# Substitutions in an antibody Fv against FliW

The target is the flagellar assembly factor FliW from Clostridia.

Target sequence: MKIKTKFFGEIEVEEKQIINFVEGIPGFPEYERYVLINDEEVGFTFLQSIDEWSLCFITLPPATIVGDYSFDLSDEAVEKLELEKPEDAITLAILNIPEDFKKMTANLRAPIVINVKNNKGIQELLDGDNYSMKHQVFKGDV

Starting Fv, with each chain numbered sequentially: VH: EVQLVESGGGLVQPGGSLRLSCAASGFIIRMFPMNWVRQAPGKGLEWVGFIAISSSYKTTEYSTSVKGRFTISRDNSKNTLYLQMNSLRAEDTAVYYCARDGYDGYMEFWGQGTLVTVSS VL: DIQMTQSPSSLSASVGDRVTITCRASSSKTLKHWYQQKPGKAPKLLIYDASSLASGVPSRFSGSGSGTDYTLTISSLQPEDFATYYCQQRYSSIWTFGQGTKLEIK

Nothing here is measured in a lab: the structures are predicted, and each outcome is judged by a computed score.

## Mutant 1

Problem. How does VH Ile28Thr/Asp104Tyr, in CDR-H1 and CDR-H3, compare with the starting design?

Solution. It is level by the score, so the start remains the parent. Neither residue at position 28 makes lasting contact. Asp104 only grazes target Lys6, whereas Tyr104 hydrogen-bonds to target Asn96 and the Ile97 backbone and rests against Ile97. These added contacts bring the pair no evident benefit.

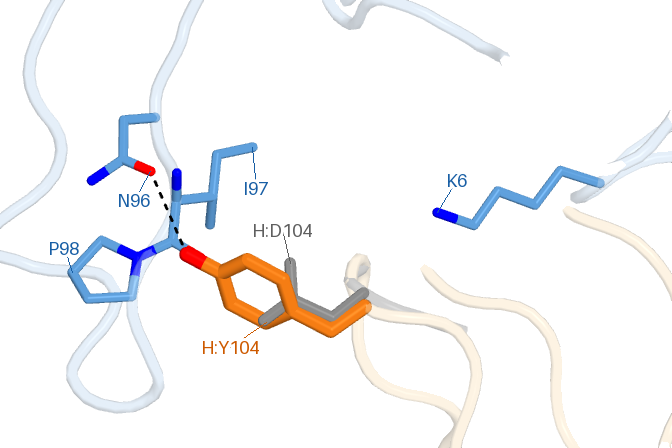
VH Asp104Tyr near target Lys6, Asn96 and Ile97, with the old side chain gray, the new one orange and target residues blue. These views use one predicted model apiece and draw its polar contacts as dashes; the description keeps to bonds found in a majority of the models.

## Mutant 2

Problem. What follows from VH Met31Ala/Ser54Arg, in CDR-H1 and CDR-H2?

Solution. The pair is computed to be strongly unfavorable and is discarded. The mutant cannot be placed reliably on the target. In the parent, Met31 lies against target Phe101 and Ser54 brushes target Asp39. Alanine may give up a useful hydrophobic contact, or arginine may be too large for its site; the effects cannot be separated.

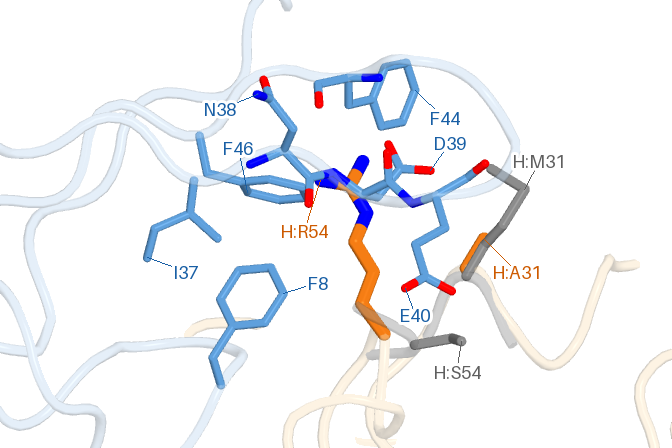
VH Met31Ala/Ser54Arg laid onto the parent's pose, near target Phe8, Asp39, Phe44 and Phe46.

## Mutant 3

Problem. How does VH Met31Gln/Thr59Met, in the same two loops, fare?

Solution. It is far inferior by the score, again without a dependable pose, and the parent stays. Glutamine puts a polar amide where Met31 meets target Phe101. Thr59 sits against target Phe8 and hydrogen-bonds to its backbone, using a hydroxyl that methionine lacks. Either change could be responsible.

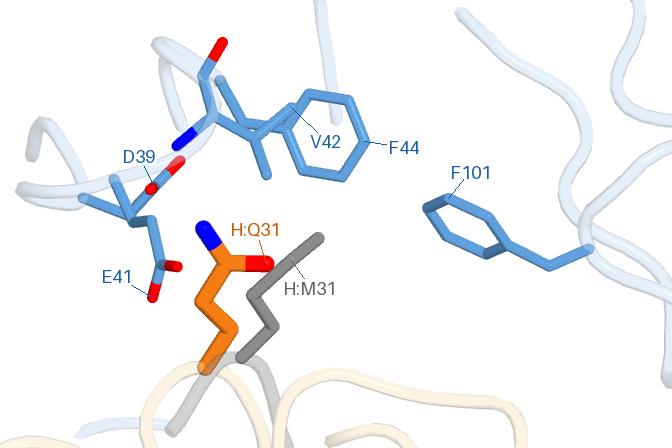
VH Met31Gln laid onto the parent's pose, near target Val42, Phe44 and Phe101.

## Mutant 4

Problem. What is the effect of VH Tyr103Asp, in CDR-H3?

Solution. This substitution is computed to be highly unfavorable and is dropped. Tyr103 nestles among target Phe7, Phe44, Phe46, Ile58 and Ile97, while its backbone hydrogen-bonds to target Lys6. With aspartate, no trustworthy pose emerges. A short, charged side chain presumably cannot fill this hydrophobic pocket and is costly to bury there.

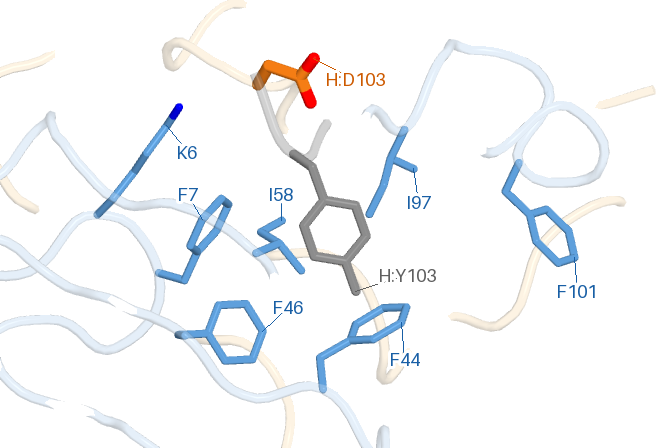
VH Tyr103Asp among target Phe7, Phe44, Phe46, Ile58 and Ile97.

## Mutant 5

Problem. What does VL Ser92Gly do in CDR-L3?

Solution. The score is essentially unchanged, and so the parent is kept. Ser92 contacts target Lys4 and Trp53 and hydrogen-bonds to the target's Thr5 backbone. Glycine merely skims Thr5 and Trp53, which suggests that the serine's hydrogen bond is dispensable.

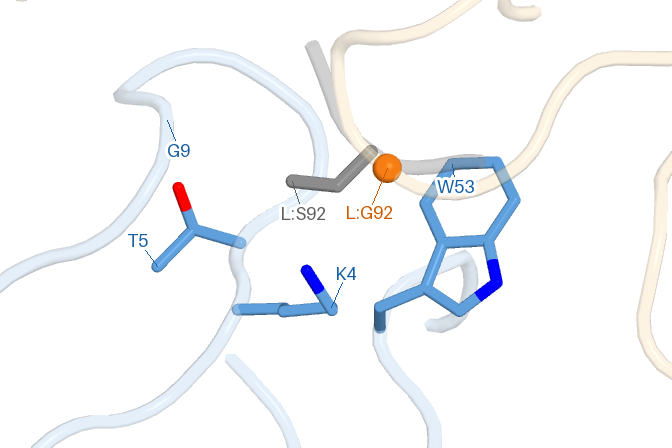
VL Ser92Gly beside target Lys4, Thr5 and Trp53.

## Mutant 6

Problem. How does VH Ser56Arg, in CDR-H2, compare with the parent?

Solution. It is superior by the score and becomes the new parent. Ser56 has no stable contact, but Arg56 hydrogen-bonds through its backbone to target Asp39. A positive charge may suit this acidic loop, although no salt bridge appears.

Elsewhere, VH Ala52 loses touch with target Phe8 and VH Tyr103 with target Phe46, and the backbone hydrogen bond from VH Ile53 to target Phe7 disappears. The contacts therefore explain the gain only partly.

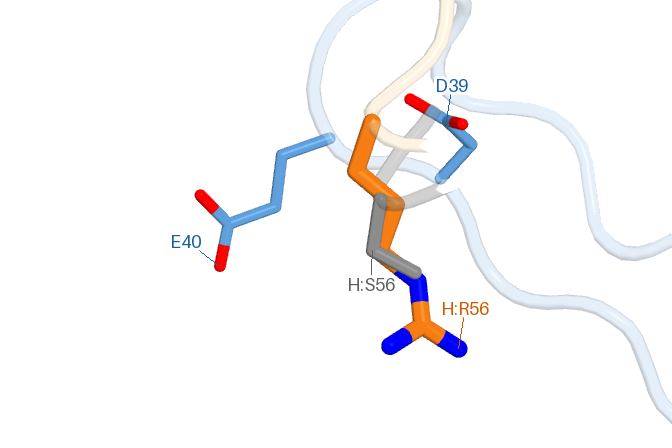
VH Ser56Arg near target Asp39 and Glu40.

## Mutant 7

Problem. What happens when VH Ile53Met, in CDR-H2, joins VL Ser92Val, in CDR-L3?

Solution. The combination is computed to be favorable, and both substitutions pass into the parent. Met53 keeps the isoleucine's contacts with target Phe7, Val42 and Phe46 and also reaches Phe8; its flexible chain may fit better among the rings. Val92 gives up the hydrogen bond to target Thr5, retains Lys4 and Trp53, and adds Gly9.

VH Arg56 also gains a hydrogen bond to the target's Asn38 backbone, while VH Ser54 loses one to target Glu41. Improved nonpolar packing is a plausible cause, but neither substitution can be credited alone.

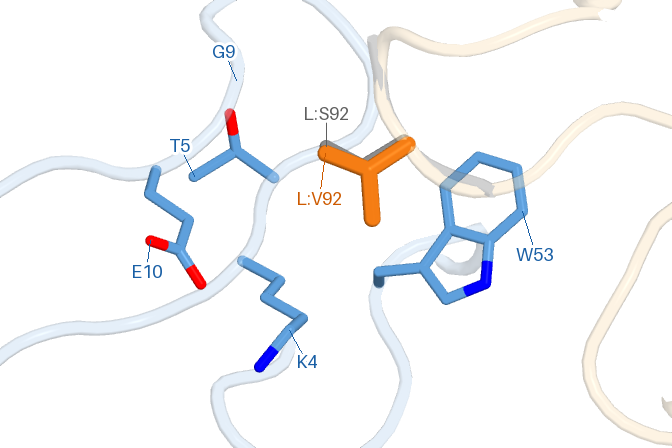
VL Ser92Val near target Lys4, Thr5, Gly9 and Trp53.

## Mutant 8

Problem. What comes of VH Arg30Ser/VL Lys29Glu, in CDR-H1 and CDR-L1?

Solution. The pair is computed to be about neutral and is not retained. Arg30 lies along target Glu41 and hydrogen-bonds to its backbone, whereas serine hardly reaches Glu41 or Val42. VL position 29 keeps its hydrogen bond to target Trp53 despite the charge reversal, as a bond made by the backbone can. Neither positive charge appears essential.

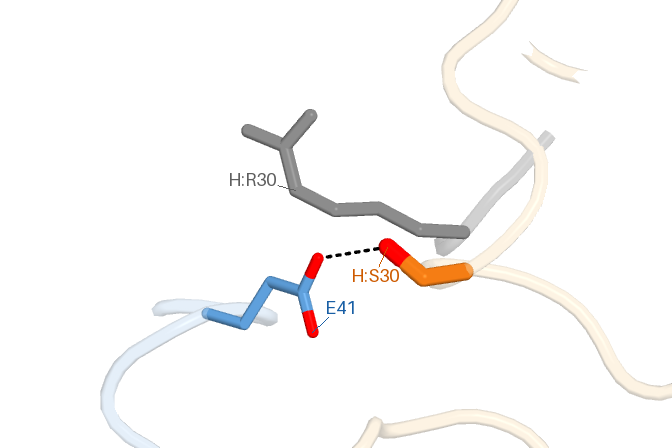
VH Arg30Ser beside target Glu41.

## Mutant 9

Problem. How does the Fv respond to VL Leu31Gly, in CDR-L1?

Solution. The mutant is inferior by the score, so leucine stays. Leu31 covers target Trp53 and Ser54, contacts that glycine cannot keep, and the backbone hydrogen bond from VL Lys29 to Trp53 also goes. VH Asp104 gains a salt bridge to target Lys6, and VL Tyr91 trades packing on target Lys4 for a hydrogen bond. These polar gains apparently do not make up for the loosened hold on the tryptophan.

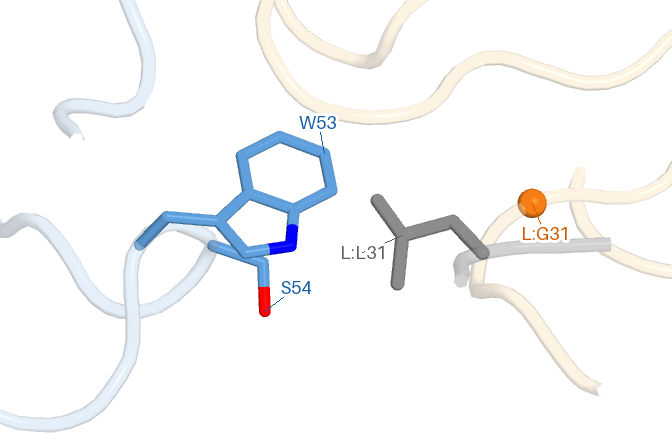
VL Leu31Gly next to target Trp53 and Ser54.

## Mutant 10

Problem. What is the result of VH Ser54Gly, in CDR-H2?

Solution. Glycine is computed to be favorable and is carried forward. Ser54 rests on target Glu41, while Gly54 only lightly touches target Asp39 and Val42. The neighboring VH Ser55, however, gains a backbone hydrogen bond to Asp39. Glycine's small size and backbone freedom may let the loop settle against the target. That would fit the poor showing of the mutant containing Arg54, though it also lacks Met31.

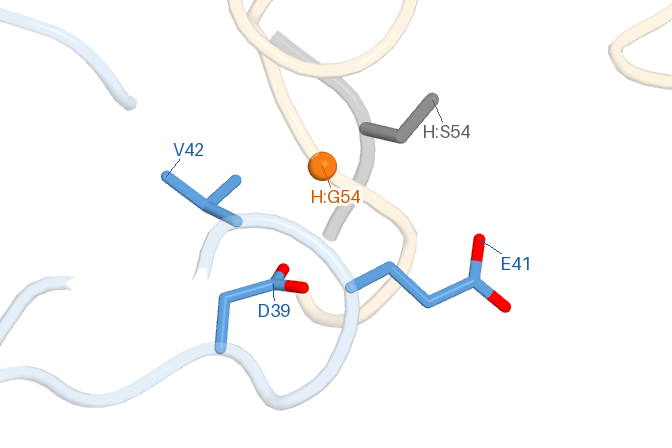
VH Ser54Gly near target Asp39, Glu41 and Val42.

## Mutant 11

Problem. Where does VH Ser55Asp, next along CDR-H2, stand against the parent?

Solution. By the score the two are comparable, and serine remains. Aspartate preserves both the backbone hydrogen bond to target Asp39 and the packing against target Glu41, but brings like charges close together. VH Arg56 gains contact with Asp39, perhaps offsetting any repulsion.

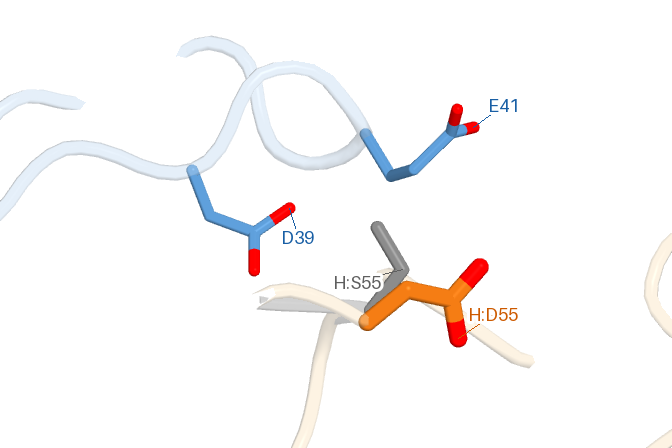
VH Ser55Asp beside target Asp39 and Glu41.

## Mutant 12

Problem. What does VH Phe32Tyr/Pro33Ser do in CDR-H1?

Solution. This mutant is superior by the score and takes over as the parent. Phe32 leans on target Phe101, which Tyr32 scarcely touches. Pro33 sits against target Phe7, whereas Ser33 hydrogen-bonds to that residue's backbone; unlike proline, serine can donate a hydrogen bond. VH Arg100 also gains one to the target's Glu99 backbone. The new bonds may outweigh the lost packing, but the credit belongs to the pair.

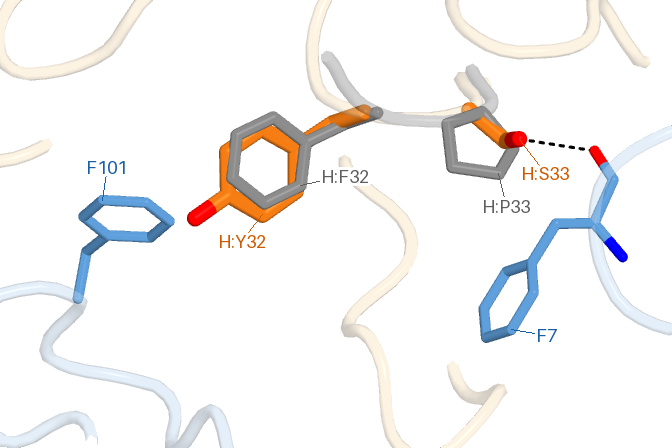
VH Phe32Tyr/Pro33Ser near target Phe7 and Phe101.

## Mutant 13

Problem. What is the effect of VL Trp95Phe, in CDR-L3?

Solution. It is computed to make little difference, leaving the parent in place. Neither ring has a persistent contact with the target, which probably explains why the smaller one is tolerated.

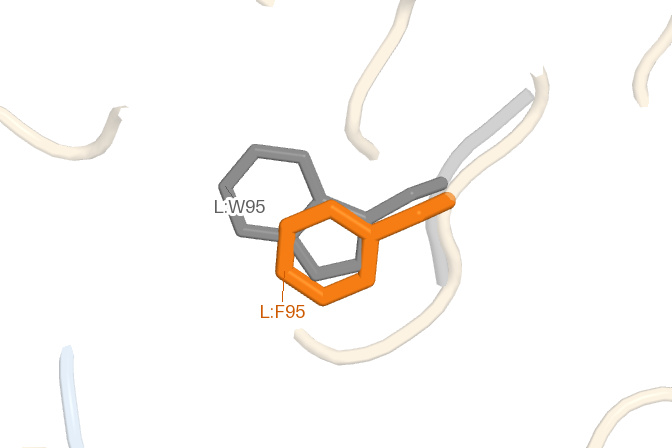
VL Trp95Phe, with no target residue close enough to be drawn.

## Mutant 14

Problem. How does VH Met31Arg/VL Arg90Tyr, in CDR-H1 and CDR-L3, fare?

Solution. The pair is computed to be unfavorable and is set aside. Met31 lies against target Phe44 and Phe101, but Arg31 contacts Val42 instead. VL Tyr90 preserves the arginine's hydrogen bond to the target's Lys6 backbone and its packing on Trp53.

VH Ser33 loses its hydrogen bond to target Phe7, and VH Tyr103 loses target Phe46. VH Tyr32 regains target Phe101, and VL Tyr91 hydrogen-bonds to target Lys4 instead of packing there. Removing methionine is the likelier cause, since every mutant lacking it is inferior, though none changes it alone.

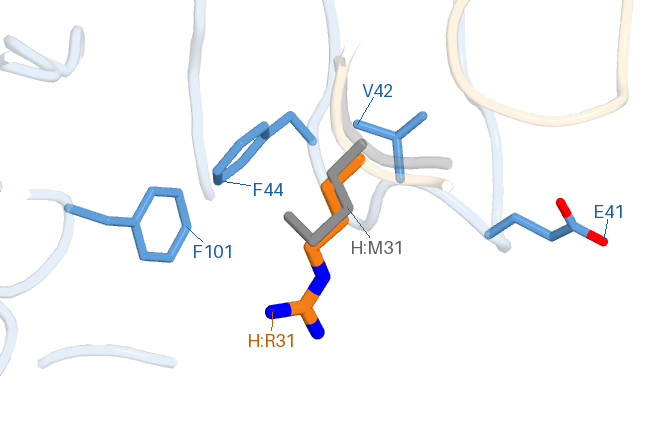
VH Met31Arg near target Val42, Phe44 and Phe101.

## What FliW wants from a binder

The best design is mutant 12, far superior to the start by the score and with a confidently predicted interface. It carries VH Phe32Tyr/Pro33Ser/Ile53Met/Ser54Gly/Ser56Arg and VL Ser92Val.

Final sequence: VH: EVQLVESGGGLVQPGGSLRLSCAASGFIIRMYSMNWVRQAPGKGLEWVGFIAMGSRYKTTEYSTSVKGRFTISRDNSKNTLYLQMNSLRAEDTAVYYCARDGYDGYMEFWGQGTLVTVSS VL: DIQMTQSPSSLSASVGDRVTITCRASSSKTLKHWYQQKPGKAPKLLIYDASSLASGVPSRFSGSGSGTDYTLTISSLQPEDFATYYCQQRYVSIWTFGQGTKLEIK

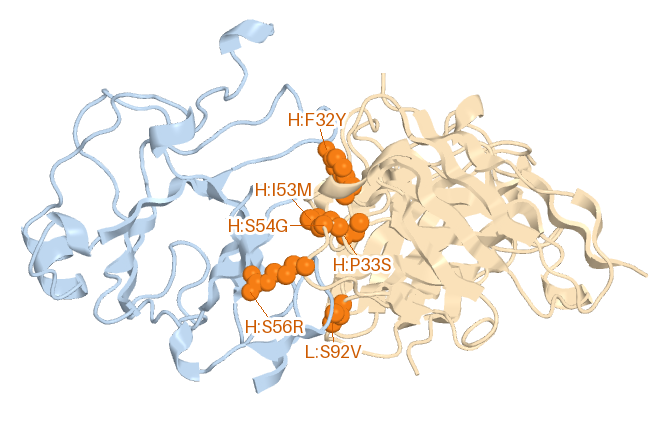
The final complex, with FliW pale blue, the Fv pale orange and side chains that differ from the start as orange spheres.

The predictions favor hydrophobic side chains against the target's aromatic residues. VH Tyr103 fills the pocket formed by target Phe7, Phe44, Phe46, Ile58 and Ile97, flanked by VH Met31 on Phe44 and Phe101 and VH Met53 on Phe7, Phe8, Val42 and Phe46. VL Leu31 and Val92 cover target Trp53. Of these, only Tyr103 and Leu31 have support from single substitutions.

Around this core, the predictions favor glycine at VH 54 and arginine at VH 56, beside the target's acidic Asp39 loop. Small hydroxyl-bearing residues at VH 33 and 59 hydrogen-bond to the target's Phe7 and Phe8 backbone, although neither is tested alone.

The changes to avoid, as modelled, are aspartate in the Tyr103 pocket, removal of the VL Leu31 side chain, and probably small or polar replacements for VH Met31 or bulk at VH 54.